# Fitting a minibinder to a DUF5069 protein

How does a small protein grip a surface that is part oily and part polar? The site on this bacterial DUF5069 domain-containing protein mixes leucines, methionine and tyrosines with charged side chains and exposed backbone. A binder has to cover the greasy patches without stranding polar groups that water would otherwise satisfy.

Target: MEPLDLSTRPPRSPRAQLDGMLVLARTIDKWRAALPGGTSGEYPPGGLSGMFLSFFEISPQELLDVVAAVQADEDVVRWFRERTGLTDELRAAWNEEAEGHVVTDANRAYVYKTYPIAARNPQMTNLLDVLEADDLECFPNMKIS

Starting binder, 63 residues: SDKGRYQAYIAELRKAADSGGNYDFSEILPIAKYLVKESQVSDDFTGDEKKFITDFYYSLILK

This is the structural model for those sequences.
Amino acid sequence: MEPLDLSTRPPRSPRAQLDGMLVLARTIDKWRAALPGGTSGEYPPGGLSGMFLSFFEISPQELLDVVAAVQADEDVVRWFRERTGLTDELRAAWNEEAEGHVVTDANRAYVYKTYPIAARNPQMTNLLDVLEADDLECFPNMKIS
Amino acid sequence: SDKGRYQAYIAELRKAADSGGNYDFSEILPIAKYLVKESQVSDDFTGDEKKFITDFYYSLILK
């Protein structure tokens, strides 16, 4: 796939679904930014994408080799389905894990310091929504055209 | 749970935090997740340790 420059735009939202899965689209974008000629900016490999790969027992290098060798998201989806033996149950288990992260009393100070958009919108309690909102704030001239 | 094991795991997370990202994510994530859960139910953690564990865990999963 073509390398990405994530210093000028965010990766896709963690809520963007590819093959019915949260975070996969974002993970592809972050790994494309890690290719030769790409730029990760504020989005190095790891984060939610690191948790996604760990859940499915995929190494970071293994995915990097795939995104380097294929042409499109659909090629990655085909590989992923075969590699993991993906089922509806496994997809649902991942989506539940990803959506299970919320603002709590224990993490509020960290989340509000790191993502000021969450402090200004305390009703936005799901951390996937916090990340999506923060992405848009970091690139204010990026329009959903 | 053994306070000695908690201190060994906290030291692993501290080493990872100080590494500038040079650690095995698949090894560190389970440790961080375990310590977050234990720090909420055990009296064997200081307030500073609880803050570090929580901040480090969410720094892993929110980038």

All structures and binding effects here are computed; none is measured. Each trial makes one or more swaps in the template, the best design so far. Target residues are marked as such, and all others belong to the binder.

## Trial 1: F25Y + Y58F

Q: F25, in helix 2, lies against target G46 and G50, and Y58, in helix 3, against target N107, Y110 and L127. Would we regret ordering F25Y + Y58F?

A: Probably; predicted binding is far worse. No reliable pose emerges, so we cannot tell whether adding one hydroxyl or removing the other does the harm.

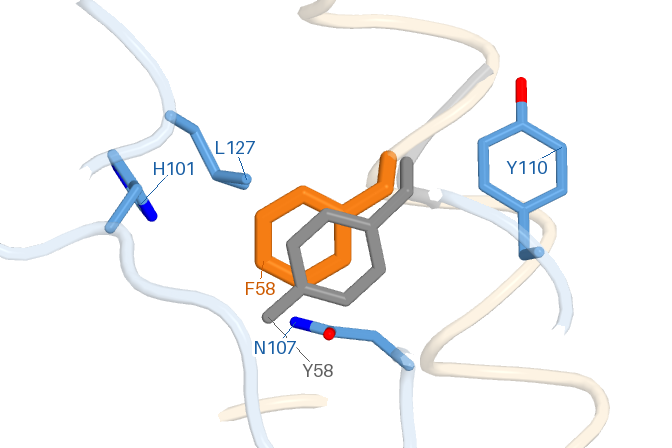
Y58F beside target H101, N107, Y110 and L127, with the old side chain gray, the new one orange and target residues blue. In every panel, a dashed line is a polar contact in that particular model; the discussion ignores those that don't recur across predictions.

## Trial 2: Y58F

Q: Y58 packs against target N107, Y110 and L127. Does Y58F alone do anything to binding?

A: Yes, it is predicted to weaken it. Phenylalanine keeps the same neighbours, so the contacts offer no explanation. Perhaps the hydroxyl suits the polar surroundings of target N107.

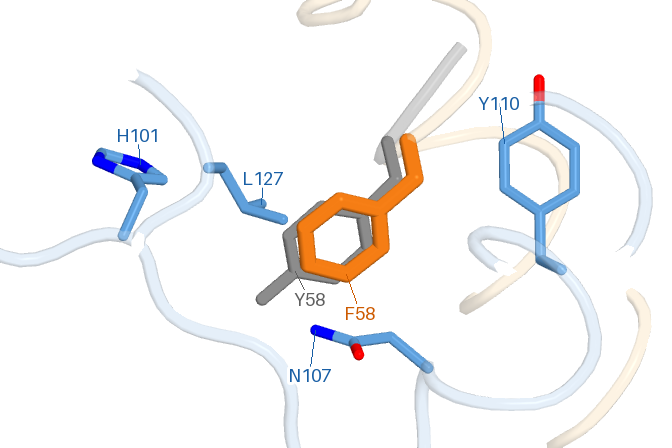
Y58F with target H101, N107, Y110 and L127.

## Trial 3: F25W + K33R + L60K

Q: F25 covers target G46 and G50, K33 in helix 2 forms a salt bridge with target E97, and L60 in helix 3 bonds backbone to backbone with target G47. Is F25W + K33R + L60K favourable or unfavourable?

A: Strongly unfavourable for predicted binding. The binder finds no dependable placement, leaving the blame unassigned.

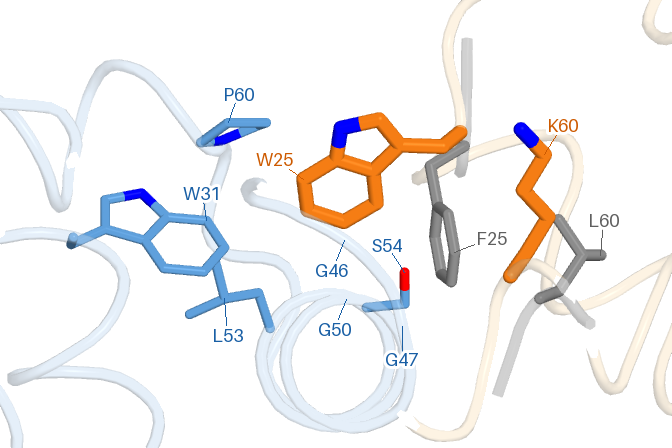
F25W and L60K near target G46, G47, G50 and S54.

## Trial 4: L62F

Q: L62, in the C-terminal tail, rests on target Y115, L127 and L131, and its backbone hydrogen-bonds to target Y115. Would we regret L62F?

A: Probably; predicted binding gets worse. The ring adds target V111 to its neighbours and Y58 gains a hydrogen bond to target N107, but the backbone bond goes. Extra bulk may seat the tail less well.

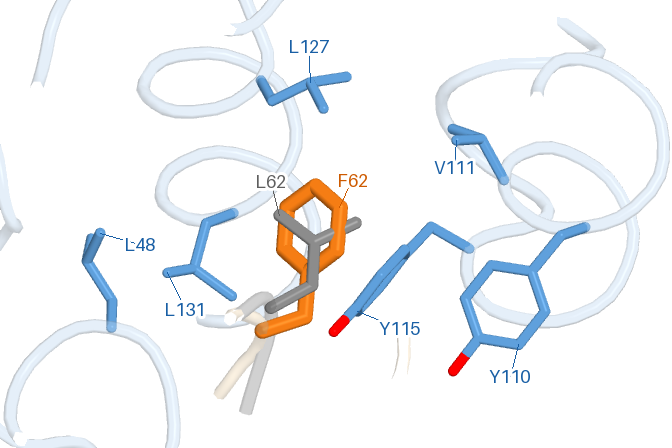
L62F among target V111, Y115, L127 and L131.

## Trial 5: F25L + T54V + Y58L

Q: F25 meets target G46 and G50, T54 in helix 3 meets target A106 and N107, and Y58 meets target N107, Y110 and L127. Does F25L + T54V + Y58L affect binding?

A: Yes, it weakens modelled binding. V54 keeps threonine's partners and Y57 settles against target H101, but L25 loses target G46, L58 loses target L127, and S59 leaves target Y110. The leucines may lack the rings' reach.

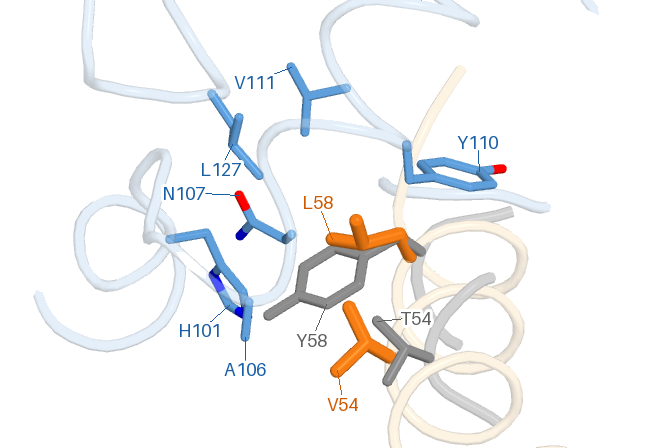
Y58L and T54V beside target A106, N107, Y110 and L127.

## Trial 6: F25L + T54Y + L62G

Q: F25 sits on target G46 and G50, T54 on target A106 and N107, and L62 on target Y115, L127 and L131. Is F25L + T54Y + L62G favourable or unfavourable?

A: Very unfavourable, by prediction. L25 trades target G46 for S54, and Y54 keeps only target A106. G62 gives up leucine's packing and takes over I61's backbone bond to target L48. K63 gains a salt bridge to target E42, while Y57 loses its hydrogen bond to target H101. Too much moves to convict any one swap.

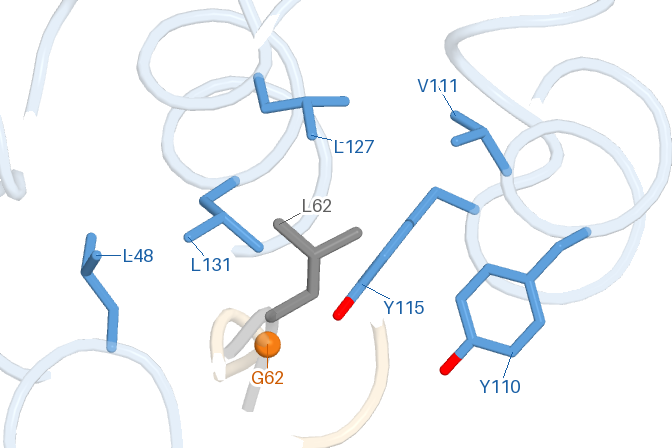
L62G with target L48, Y115, L127 and L131.

## Trial 7: Y57L

Q: Y57, in helix 3, hydrogen-bonds to target H101. Would we regret Y57L?

A: Probably; computed binding drops. Leucine makes no lasting contact with the target, likely because it has neither tyrosine's length nor a hydroxyl to offer the histidine.

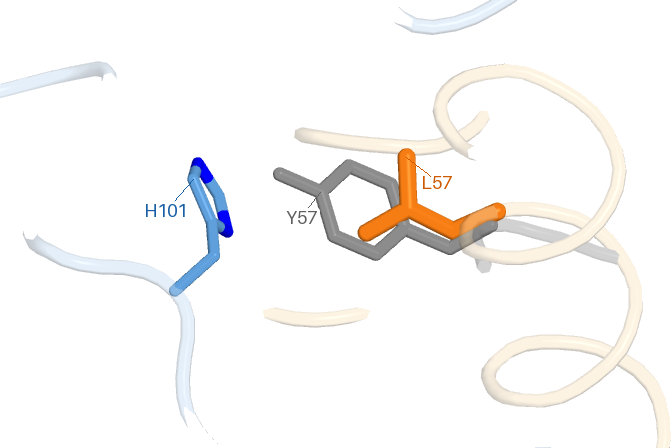
Y57L beside target H101.

## Trial 8: P30A

Q: P30, in helix 2, has no steady contact with the target. Does P30A do anything to binding at all?

A: Yes, it is predicted to strengthen it. Alanine stays off the target too, but nearby S26 gains a hydrogen bond to target S54. Proline lacks the amide hydrogen that helices use, so replacing it may let helix 2 sit better. P30A enters the template.

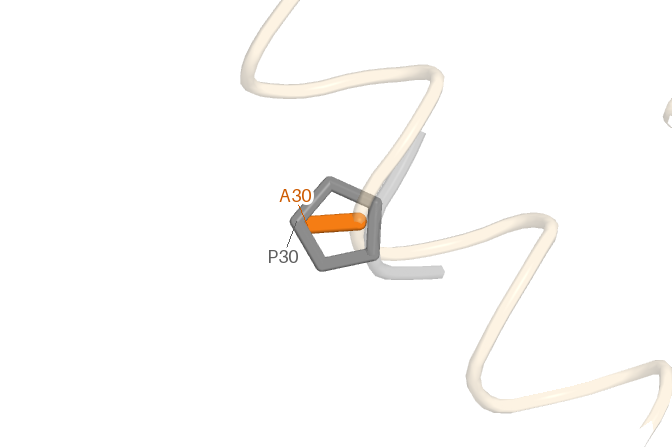
P30A, with no target residue close enough to draw.

## Trial 9: F25H + L62T + K63E

Q: F25 touches target G46 and G50, L62 touches target Y115, L127 and L131, and the terminal K63 only grazes the site. Is F25H + L62T + K63E favourable or unfavourable?

A: Strongly unfavourable for modelled binding. T62 hydrogen-bonds to target Y115 and E63's backbone to target R26, but packing against target G46, L127 and L131 disappears, as do the hydrogen bonds from S26, Y57 and L60. The new polar contacts apparently cannot repay those losses.

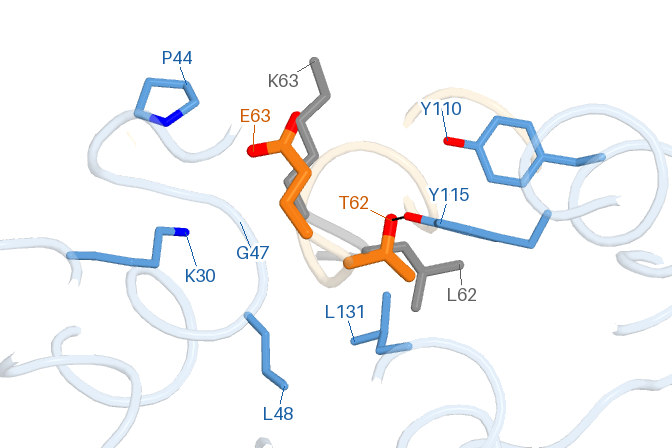
L62T and K63E near target K30, L48, Y115 and L131.

## Trial 10: T54V + K63F

Q: T54 rests on target A106 and N107, while K63 brushes target R26, K30, G47, L48 and Y115. Would we regret T54V + K63F?

A: No, predicted binding improves. V54 keeps the same partners, and F63 lies on target P44, G46 and G47 while bonding backbone to backbone with target L48. A ring plausibly suits that loop better than a flexible charge, though neither swap is tested alone. Both join the template.

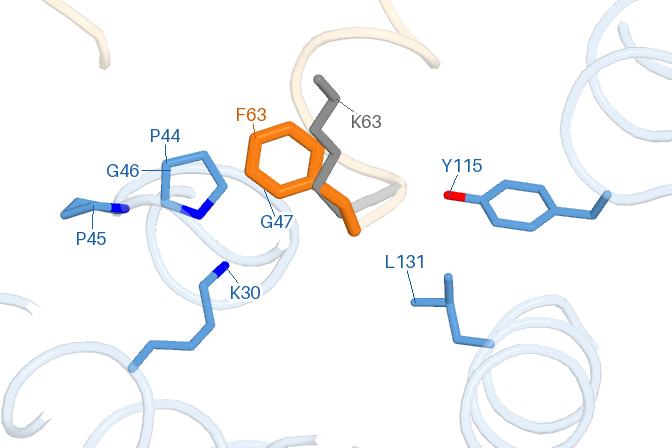
K63F beside target P44, G46 and G47.

## Trial 11: K33Q + V54L + Y58F

Q: K33 pairs with target E97, V54 touches target A106 and N107, and Y58 now hydrogen-bonds to target N107 as well as packing there. Does K33Q + V54L + Y58F change binding?

A: Yes, it is expected to weaken it. Neutral Q33 loses the salt bridge, L54 loses target N107, F58 cannot make the hydrogen bond, and S59 leaves target Y110. Each loss could contribute.

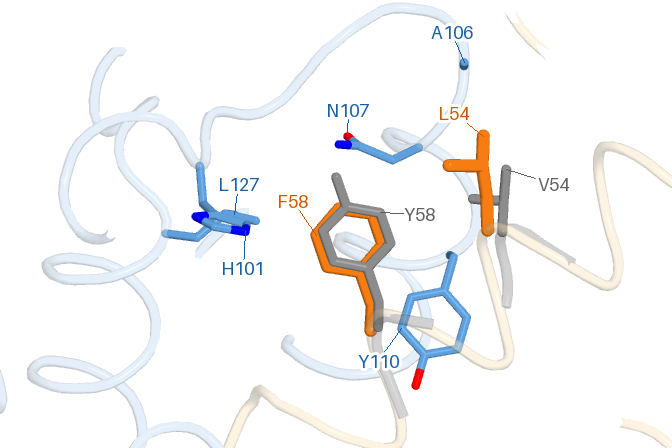
Y58F and V54L with target A106, N107, Y110 and L127.

## Trial 12: F25W + D55S + Y58W

Q: F25 covers target G46 and G50, D55 in helix 3 leans on target Y110, and Y58 contacts target N107, Y110 and L127. Is F25W + D55S + Y58W favourable or unfavourable?

A: Unfavourable for predicted binding, and the binder shifts. W25 lands on target Y110, S55 bonds to target T104 and N107, and W58 moves among target L48, M51, E97, A98 and H101. S26, L29 and K33 lose their holds. The tryptophans may be too large for the original arrangement.

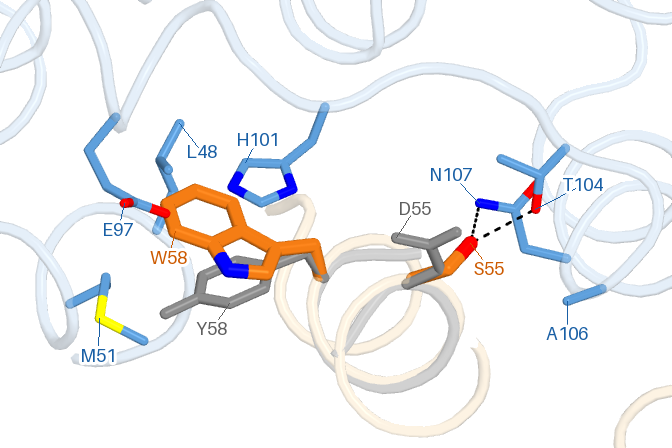
Y58W and D55S near target M51, H101, T104 and N107, with the old binder laid onto the new pose.

## Trial 13: V36A + L62G + F63P

Q: V36, in helix 2, stays off the target, L62 covers target Y115, L127 and L131, and F63 lies on target P44, G46 and G47. Would we regret V36A + L62G + F63P?

A: No, modelled binding improves. A36 remains out of contact, and F25 loses target G46. G62 bonds to the backbone of target L48, I61 reaches target L127, and P63 nestles against target Y43, Y115 and L131, its backbone bonding to target R26 and K30.

Flexible glycine may let the tail turn so that its neighbours cover leucine's former patch. L62G also appeared in trial 6, so its company may matter. All three swaps are carried forward.

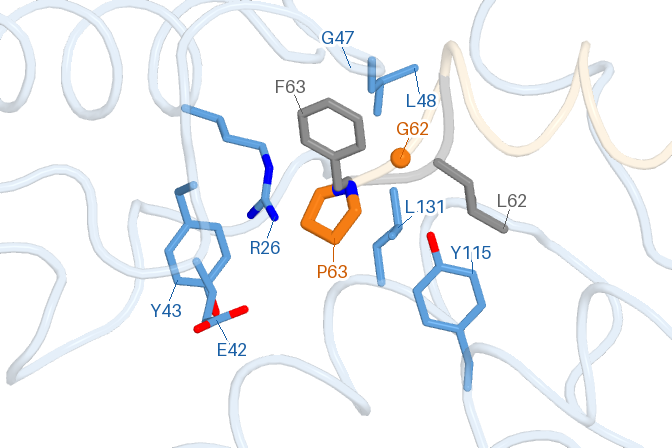
F63P and L62G with target R26, Y43, L48, Y115 and L131.

## Trial 14: P63I

Q: P63 packs against target Y43, Y115 and L131 and bonds through its backbone to target R26 and K30. Does P63I do anything to binding?

A: Yes, it greatly weakens predicted binding. Isoleucine keeps target Y43 and R26 and gains a backbone bond to target Y115, but loses the bond to target K30 and the packing on target Y115 and L131. Proline's compact, rigid ring probably matters more than greasiness.

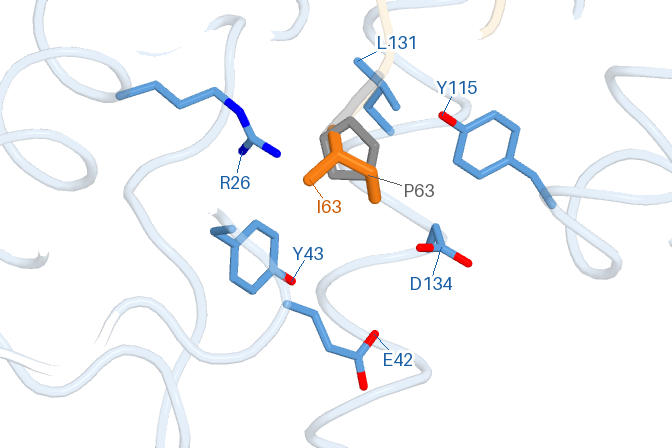
P63I among target R26, Y43, Y115 and L131.

## Trial 15: A30P + G62L

Q: A30 makes no steady target contact, and G62 bonds to the backbone of target L48. Is A30P + G62L favourable or unfavourable?

A: Strongly unfavourable in the prediction. L62 regains its old packing, but I61 leaves target L127 and takes back the bond to target L48. Y57 stops packing against target H101. S26 loses its bond to target S54, mirroring trial 8, so both reversals may contribute.

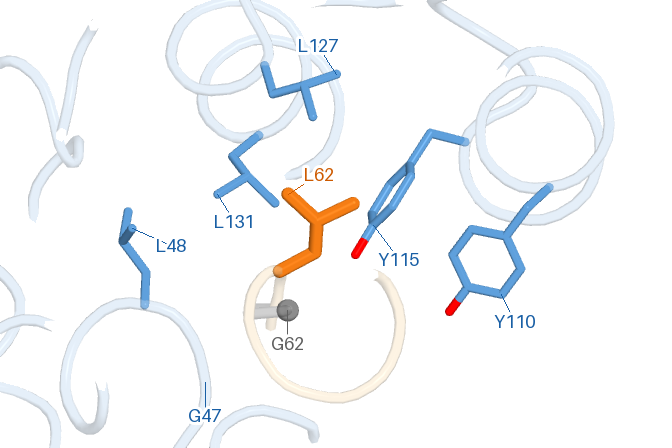
G62L with target L48, Y115, L127 and L131.

## Trial 16: L29S + S59Q + P63I

Q: L29 in helix 2 touches target M51, S59 in helix 3 touches target Y110, and P63 sits among target Y43, Y115 and L131. Would we regret L29S + S59Q + P63I?

A: Probably; computed binding is far worse, with no trustworthy pose. P63I is costly even alone, so we learn little about the other swaps.

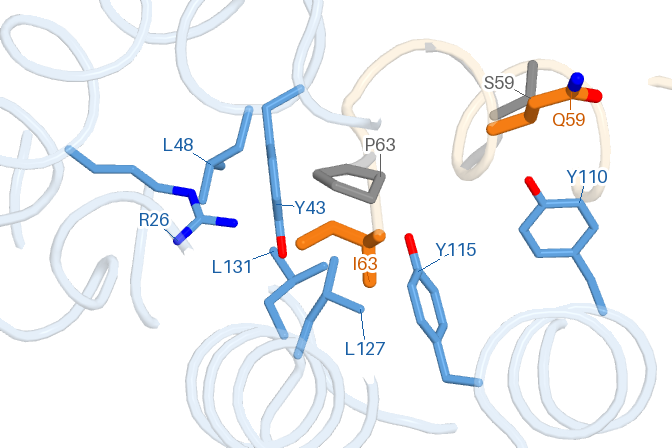
P63I and S59Q near target Y43, Y110, Y115 and L131, with the variant laid onto the template's pose.

## Trial 17: Y58H

Q: Y58 packs against target H101, N107, Y110 and L127 and hydrogen-bonds to target N107. Does Y58H affect binding?

A: Yes, it is predicted to weaken it. Histidine keeps the hydrogen bond but loses target H101 and L127, and I61 also leaves target L127. S59 gains a backbone bond to target Y110. Alongside trial 2, this suggests the position needs both a large ring and a polar tip.

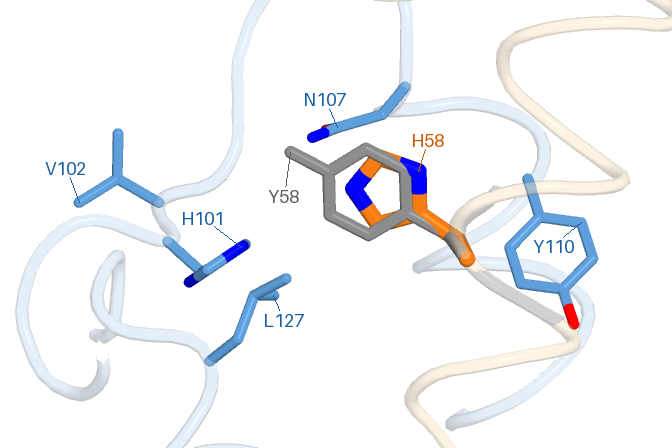
Y58H with target H101, N107, Y110 and L127.

## Trial 18: Y57F + L60E + I61H

Q: Y57 bonds to target H101, L60 to the backbone of target G47, and I61 in the tail packs against target M51, H101 and L127. Is Y57F + L60E + I61H favourable or unfavourable?

A: Very unfavourable for modelled binding, and no convincing pose forms. Losing the hydroxyl, adding a charge or putting a polar ring on an oily patch could each be responsible.

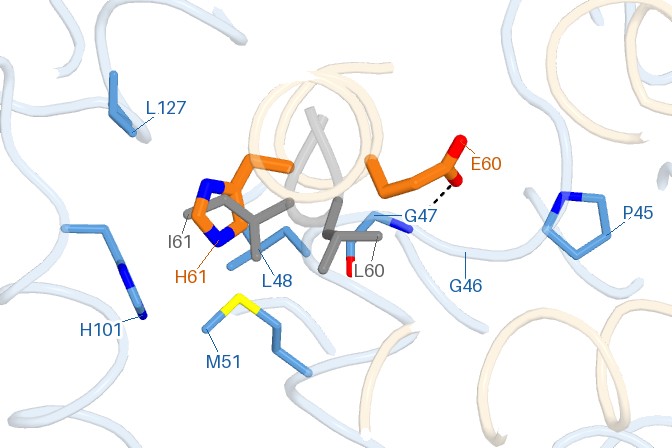
I61H and L60E near target G47, M51, H101 and L127.

## Trial 19: S26L + Y58M + S59M

Q: S26 in helix 2 hydrogen-bonds to target S54, Y58 bonds to target N107 and packs around it, and S59 touches target Y110. Would we regret S26L + Y58M + S59M?

A: Probably; predicted binding declines. L26 merely rests on target S54, M58 loses the hydrogen bond and target H101, and M59 hardly reaches target Y110. Greasy side chains seem poor substitutes for these hydroxyl-bearing ones.

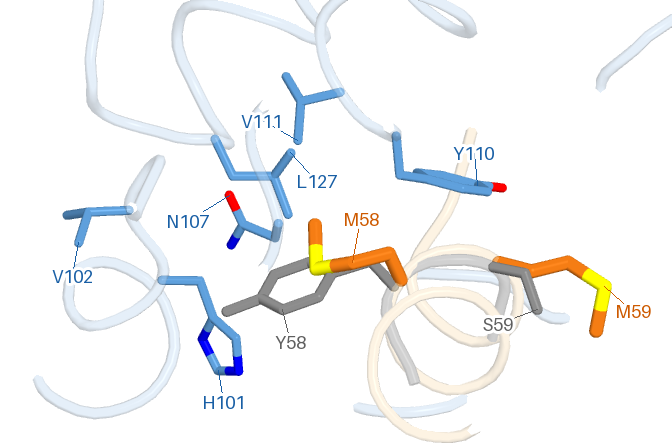
Y58M and S59M with target H101, N107, Y110 and L127.

## What the target wants

The best design comes from trial 13 and carries P30A + V36A + T54V + L62G + K63P. Its predicted binding is far better than the start's, and its interface is modelled with confidence.

Final binder: SDKGRYQAYIAELRKAADSGGNYDFSEILAIAKYLAKESQVSDDFTGDEKKFIVDFYYSLIGP

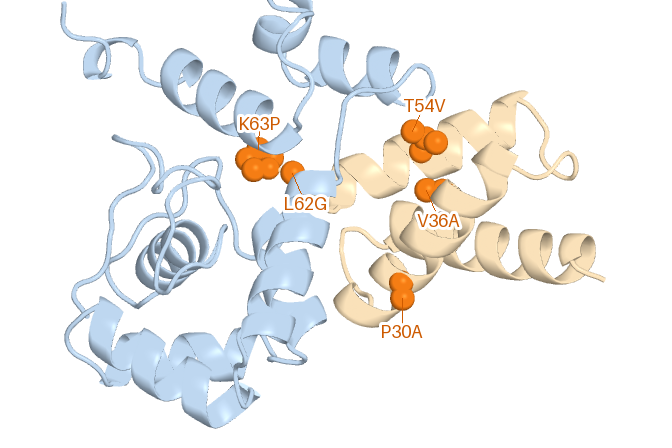
The final complex, target pale blue and binder pale orange, with side chains that differ from the start as orange spheres.

In helix 3, the predictions favor two tyrosines: Y57 bonding to target H101, and Y58 spanning target H101, Y110 and L127 while bonding to target N107. A compact V54 fits against target A106 and N107.

In the tail, they favor oily I61 on target M51 and L127, flexible G62 bonding to target L48, and rigid P63 against target Y43, Y115 and L131, with its backbone facing target R26 and K30.

In helix 2, they favor alanine over proline at 30. The best design also keeps F25 on target G50, S26 bonded to target S54, L29 on target M51 and K33 paired with target E97, though these are only ever swapped in combination.

The predictions argue against replacing either tyrosine, adding bulk at 62 or exchanging the terminal proline for isoleucine. Here a side chain's shape, and the backbone bonds it allows, seem to count for more than added grease.